# Nanobody mutations at the interface with CheW

The target was the chemotaxis protein CheW from Alphaproteobacteria.

Target sequence: MNTDSEQVFNEYVTAMVGGQLFGLPIRRVQDVFLPDRLTKVPLASPEIGGLINLRGRIVTLVDLAYRLGLSRRSETSMAIGVELAGESYGLLIDSVGEVMNLDAAALERNPINLDPRLAAVSSGIYRLEEQLLLVLDVDRVLAIDTSAAAA

Starting nanobody, numbered sequentially along the chain: QVQLVESGGGSVQAGGSLRLSCAASGSTSIIAQMGWFRQAPGKEREGVAALTLSSGTTYYANSVKGRFTVSLDNAKNTVYLQMNSLKPEDTALYYCAAALVTSRRVGDAKLASYWGQGTQVTVSA

In silico complex, binder last:
Amino acid sequence: MNTDSEQVFNEYVTAMVGGQLFGLPIRRVQDVFLPDRLTKVPLASPEIGGLINLRGRIVTLVDLAYRLGLSRRSETSMAIGVELAGESYGLLIDSVGEVMNLDAAALERNPINLDPRLAAVSSGIYRLEEQLLLVLDVDRVLAIDTSAAAA
Amino acid sequence: QVQLVESGGGSVQAGGSLRLSCAASGSTSIIAQMGWFRQAPGKEREGVAALTLSSGTTYYANSVKGRFTVSLDNAKNTVYLQMNSLKPEDTALYYCAAALVTSRRVGDAKLASYWGQGTQVTVSA
């Protein structure tokens, strides 16, 4: 991180979910993978896509499109691995984009007219030439009801 | 699944050259970027070179620019690392890696989804 420079850059792993481009801060990303066979979790919240065993680590898959009220655009899902409170999660996405290095000074607040479900998990936006990139707040995305008794 | 097999490592005197190979097999159509990492004793694994499969665009760590060249033989699903003007500082275990995501720089190790077993390169003074 530069000390007092006005040129501070943030790095993001980018992903498409339901036609919307998201950026995940790279410090929050553990890996990118293709989920294998998964174990369904009975009575789990609809956002929970299942569990997988990834090289000895139990990973909870989160259906990001469902979580955000978006329609999935791909039959084959990729996942971006993240962690919260010592637990591993895989955010299901339609596709992973490239890693982008964006000027922190260009980060804007969420537009007033942003869909409320997106606004609830977006910590800001970047205006790219063809579309908006929403910066995903991983903690807010993972604030979901995972109770097995919620049925 | 993707398997990566490196070859071509060995010992060479400073100023010499080596060429590493990495053959990819299995479900190779999912690979977006291939690259080389190295790890010297007591140091963190670091990116050396990367090649984006769709465009052929290459990226290099500053410490190897002008000396190392990464290339692709698409017909053999094989990526090469030509290492010229080798220095003792290049001594390391070299790994081939494949990522499902692209970067406009040498790859980030945590974003690499598949790894080879590594091949040793030793450069004597």

Every structure described here, and every gain, loss or lack of change in binding, was computed rather than measured.

## CDR3 beside target V99 and E11

The first design carried S103G in CDR3, removing a serine side chain that rested against target V99. Predicted binding was weaker, and the starting nanobody remained the reference, the best design so far. Glycine only grazed V99, and the reduced contact or a more flexible loop may have been responsible.

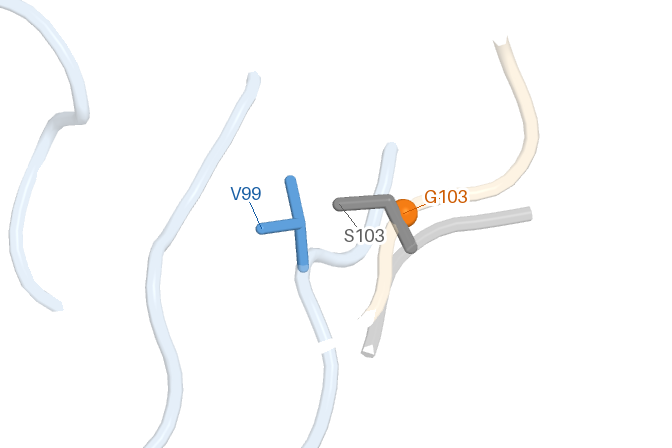
S103G beside target V99, with the old side chain in gray, the new one in orange and the target in blue. Here and below, any dashes link polar atoms that lie close in one sampled model; the description keeps to bonds found in a majority of the models.

R105N replaced a CDR3 arginine that formed a salt bridge with target E11. Predicted binding was essentially unchanged, and the mutation was not kept. Asparagine made only marginal contact with E11, suggesting that this salt bridge contributed little net benefit, as is common for charge pairs exposed to water.

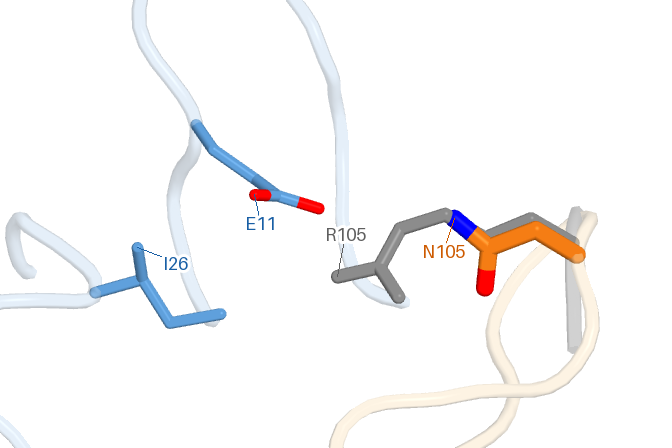
R105N with target E11 and I26.

## CDR1 and the CDR3 contact surface

In CDR1, I30V shortened a side chain lying against target L34. The mutation was predicted to strengthen binding, and this design became the reference. Valine retained the contact, and binder L100 now reached L34 as well. The smaller residue may have let CDR3 settle closer while preserving a nonpolar surface.

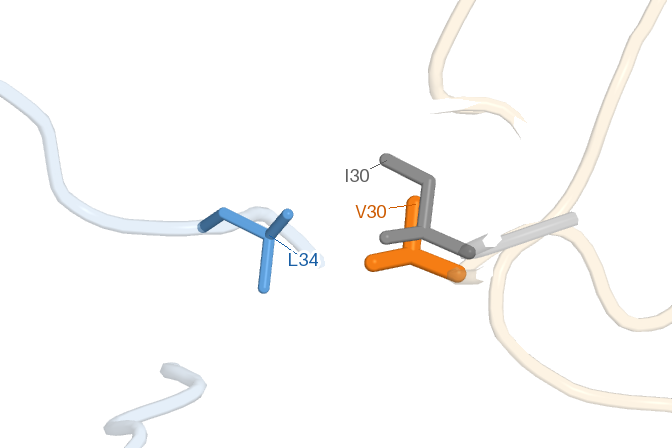
I30V next to target L34.

The next design combined T102I, D108Y and S113A in CDR3. T102 had shared a backbone hydrogen bond with target V99, D108 had brushed target I26, and S113 had hydrogen-bonded to the backbone of target V32. Predicted binding was stronger, and all three mutations were carried forward. I102 kept the backbone bond and leaned on target E98, while Y108 lay against target E11 and I26 and hydrogen-bonded to E11. A113 lost the serine's bond. The added packing probably outweighed that loss, although the individual contributions were not separated.

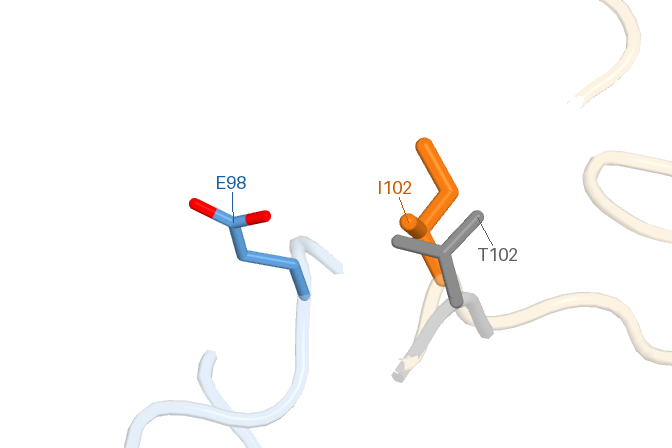
T102I alongside target E98.

R104S, R105Y and A113G were then introduced together in CDR3. The arginines had formed salt bridges with target E98 and E11, respectively, and A113 had scarcely reached target V32. By the model, this design was far less likely to bind, and it was discarded. S104 had no lasting contact, Y105 hydrogen-bonded to E11, and G113 skimmed target V32 and R55. Binder V101 gained contact with V32. Removing both positive charges near the glutamates, or loosening the backbone with glycine, could have caused the decline.

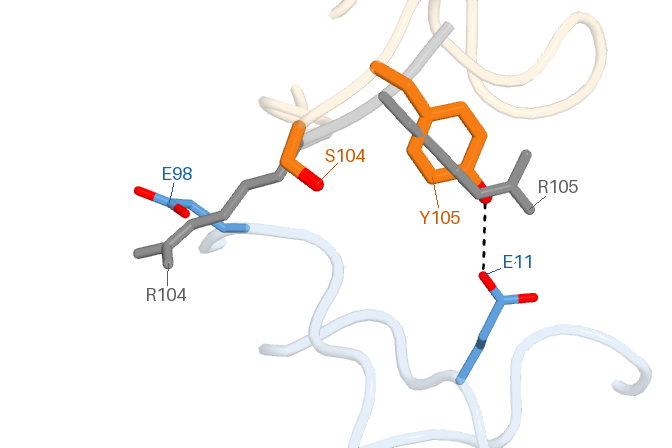
R105Y and R104S with target E11 and E98.

Q33T altered a CDR1 residue that had no persistent contact with CheW. It was predicted to weaken binding, so the reference stood. Threonine likewise made no stable contact, and binder V101 again gained contact with target V32. These contacts did not explain the result.

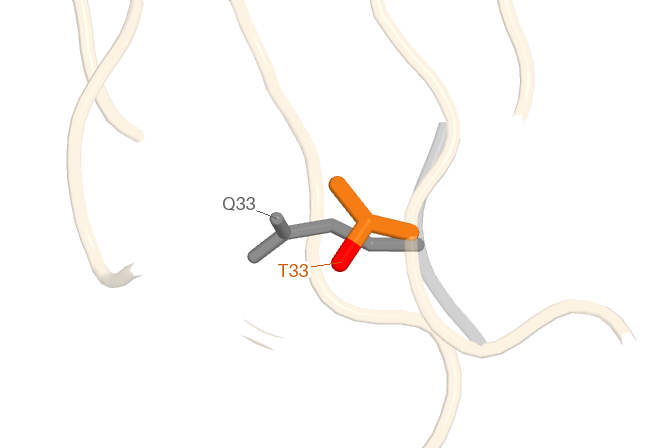
Q33T, with no target residue near enough to be drawn.

## CDR3 along target E98, V13 and I26

I102K placed a positive charge where isoleucine had lain against target E98 and paired with the backbone of target V99. Predicted binding stayed about the same, and isoleucine was retained. Lysine preserved both interactions without forming a salt bridge to E98. Its long aliphatic stem probably substituted for isoleucine, and the backbone bond did not require a particular side chain.

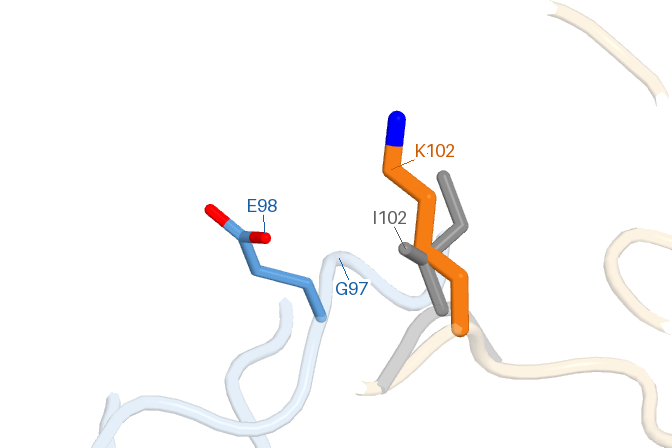
I102K with target G97 and E98.

Another design combined R104Y, R105H and L111Y, replacing the arginines paired with target E98 and E11 and the leucine seated on target V13. Predicted binding was much weaker, and the reference was unchanged. The nanobody could not be placed reliably on CheW, so no new contacts could be assigned. Tyrosine may have been too bulky for the site around V13, though the loss of both arginines was also a plausible cause.

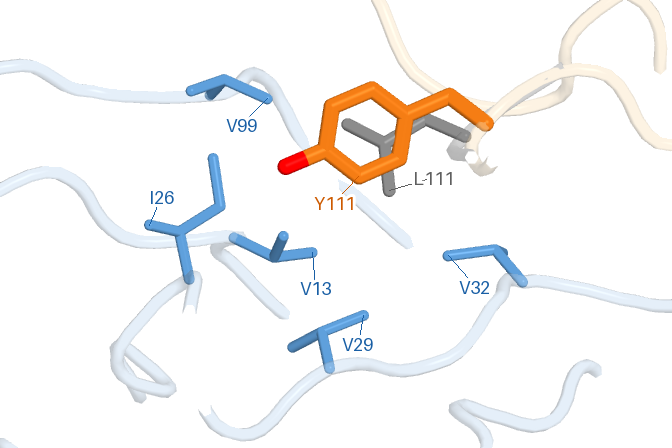
L111Y among target V13, I26, V29, V32 and V99.

L111Y was next combined with Y108N and K110P. In the reference, L111 contacted target V13, Y108 engaged target E11 and I26, and K110 hydrogen-bonded to the backbone of target I26 and V29. The set was predicted to weaken binding greatly and was dropped. No dependable binding geometry emerged. Proline cannot donate lysine's hydrogen bonds and asparagine lacks tyrosine's broad ring, so either change, or crowding at position 111, might have disrupted the interface.

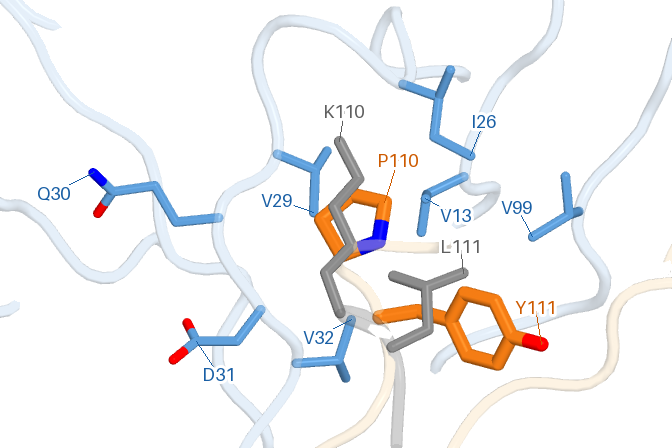
K110P and L111Y with nearby target residues, including V13, I26, V29 and V32.

Y108W enlarged the aromatic residue that lay against target E11 and I26 and hydrogen-bonded to E11. The model rated this design less likely to bind, and tyrosine stayed. Tryptophan held no consistent contact, and binder L100 lost touch with target L34. The larger ring, lacking the hydroxyl, apparently could not occupy the same site.

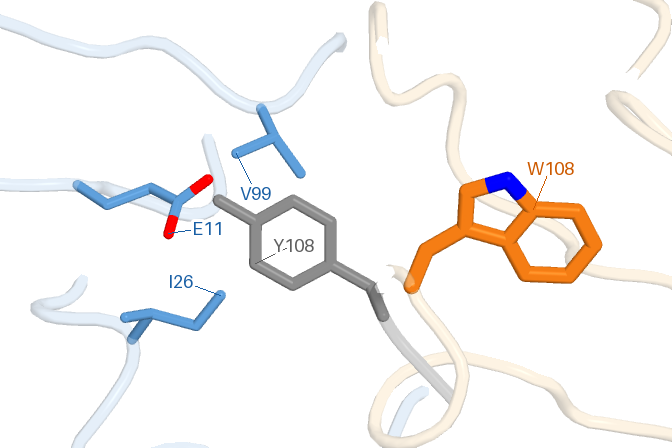
Y108W near target E11, I26 and V99.

## The nonpolar patch around target F33 and the surface near E11

L100F, Y108F and A113P were tested together. L100 had nestled against target V32, F33, L34 and M78, Y108 had engaged target E11 and I26, and A113 had grazed V32. Predicted binding weakened sharply, and none was kept. F100 contacted the same residues as leucine, and P113 still only grazed V32, but binder V30 lost its contact with L34. F108 lay against target I26 and V99 and no longer engaged E11. Possible causes included the missing hydroxyl, extra bulk at position 100 and a backbone constrained by proline.

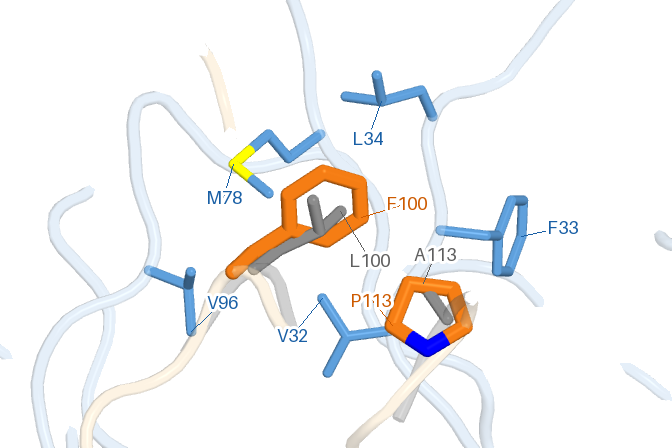
L100F and A113P with target V32, F33, L34, M78 and V96.

R104Y, now made alone, replaced the arginine that formed a salt bridge with target E98. Predicted binding was stronger, making this design the new reference. Tyrosine hydrogen-bonded to target E11 and spread across target E11, V99 and N101. That broader contact probably more than repaid the lost salt bridge. The earlier decline with R104Y therefore seemed to stem from R105H, L111Y or the combination.

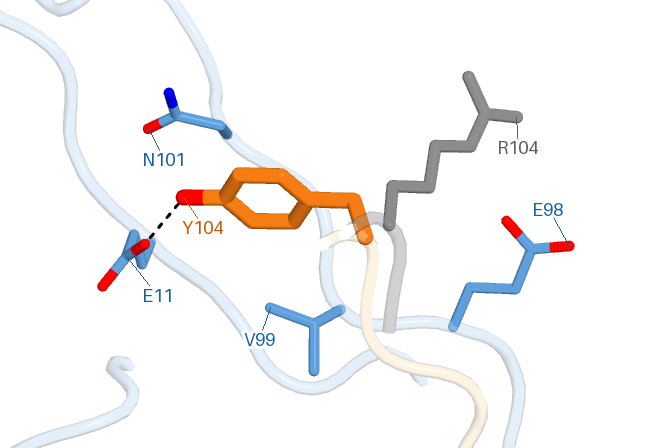
R104Y with target E11, E98, V99 and N101.

## The interface rim and the CDR3 core

The following design joined Q33T in CDR1, L53T in CDR2 and S103L in CDR3. Neither Q33 nor L53 had a stable target contact, and S103 by now only brushed target V99. Together the mutations were predicted to strengthen binding, and all entered the reference. The threonines made no lasting contacts and L103 remained marginal to V99, but binder I102 gained a backbone hydrogen bond with target G97. An indirect adjustment of the loop may thus have extended the backbone pairing. Q33T had been unfavorable alone in an earlier reference, and no single mutation could be credited here.

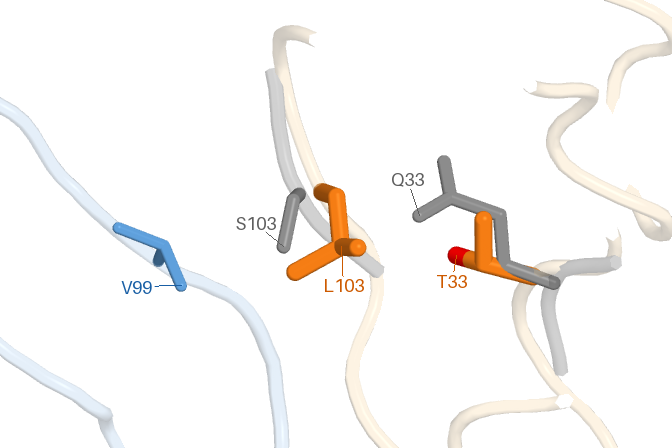
S103L and Q33T, with target V99.

Y108P removed the tyrosine that hydrogen-bonded to target E11 and now contacted target E11, I26 and V99. Predicted binding was weaker, and the mutation was rejected. Proline retained only the I26 contact, and a hydrogen bond between binder framework residue Q1 and target D36 disappeared. As with tryptophan, the result suggested that tyrosine's reach to E11 mattered.

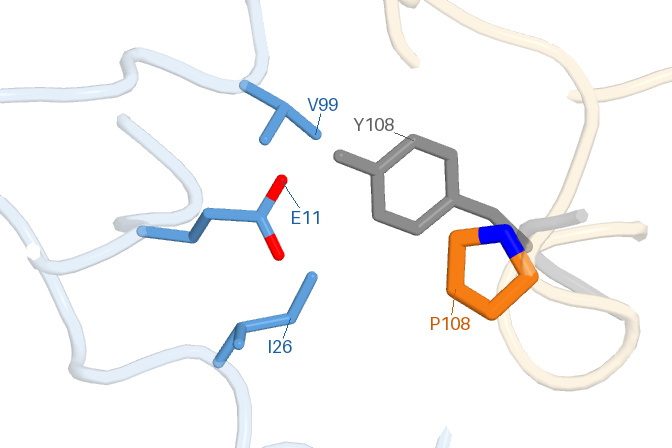
Y108P beside target E11, I26 and V99.

L100V, I102H and Y104V changed a closely engaged stretch of CDR3. L100 had covered the nonpolar patch around target F33, I102 had run along target G97 to V99, and Y104 had contacted target E11, V99 and N101. By the model, the design was much less likely to bind, and it was set aside. Its position on CheW was too uncertain to define contacts. The short valines may have failed to span the surfaces covered by leucine and tyrosine, although an effect of histidine could not be excluded.

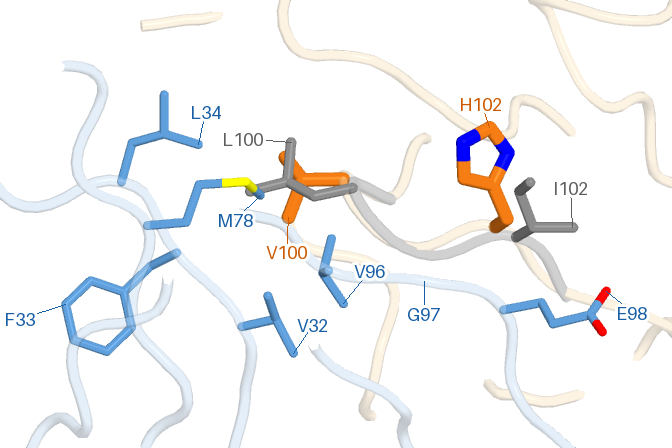
L100V and I102H with target V32 to L34, M78 and V96 to E98.

R105P, L111I and Y114S replaced CDR3 residues that had, respectively, formed a salt bridge with target E11, rested on target V13 and lightly touched target L34. Predicted binding was far weaker, leaving the reference in place. Again, no trustworthy arrangement of the complex was obtained. Because R105N had been tolerated earlier, the lost salt bridge alone seemed an unlikely cause. Proline may have distorted the loop, isoleucine may have fitted poorly, or Y114 may have been supporting the fold of CDR3.

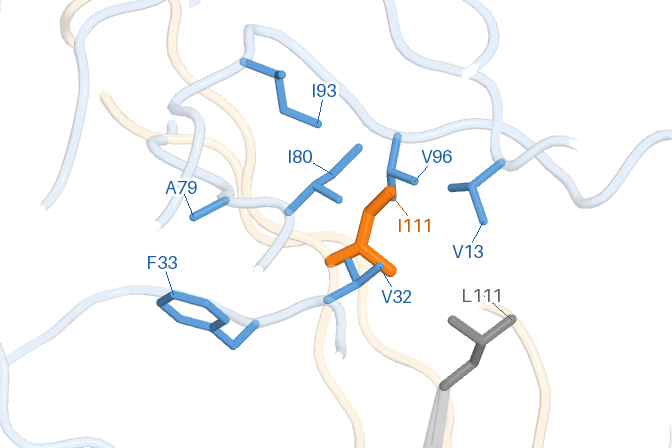
L111I laid onto the earlier design's pose, among target residues including V13, V32, F33 and V96.

## The complete interface

The best design carried I30V, Q33T, L53T, T102I, S103L, R104Y, D108Y and S113A. Its predicted binding was far stronger than that of the starting nanobody, and its interface was modelled with confidence.

Final sequence: QVQLVESGGGSVQAGGSLRLSCAASGSTSVIATMGWFRQAPGKEREGVAALTTSSGTTYYANSVKGRFTVSLDNAKNTVYLQMNSLKPEDTALYYCAAALVILYRVGYAKLAAYWGQGTQVTVSA

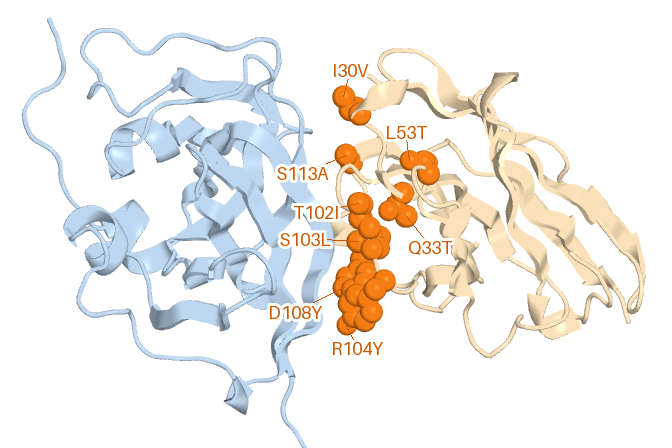
The final complex, with CheW in pale blue, the nanobody in pale orange and the side chains that differ from the start as orange spheres.

The predictions favored an interface carried mainly by CDR3. Aliphatic binder residues covered the target's nonpolar surfaces: L100 on V32, F33, L34 and M78, V101 on V32 and V96, and L111 on V13. In CDR1, valine was preferred to isoleucine at position 30, beside target L34. Binder position 102 paired with the backbone of target G97 and V99, and either isoleucine or lysine supplied packing against target E98.

Near target E11, the predictions favored tyrosines at binder positions 104 and 108, each combining ring contact with a hydrogen bond. Binder K110 bonded to the backbone of target I26 and V29, though it was never changed alone, while the salt bridge from binder R105 appeared dispensable in the starting design.

The predictions argued against glycine at binder position 103 and tryptophan or proline at 108. They also disfavored every combination that replaced L100 or L111, removed both R104 and R105, or introduced proline into CDR3, although those large losses could not be traced to individual mutations.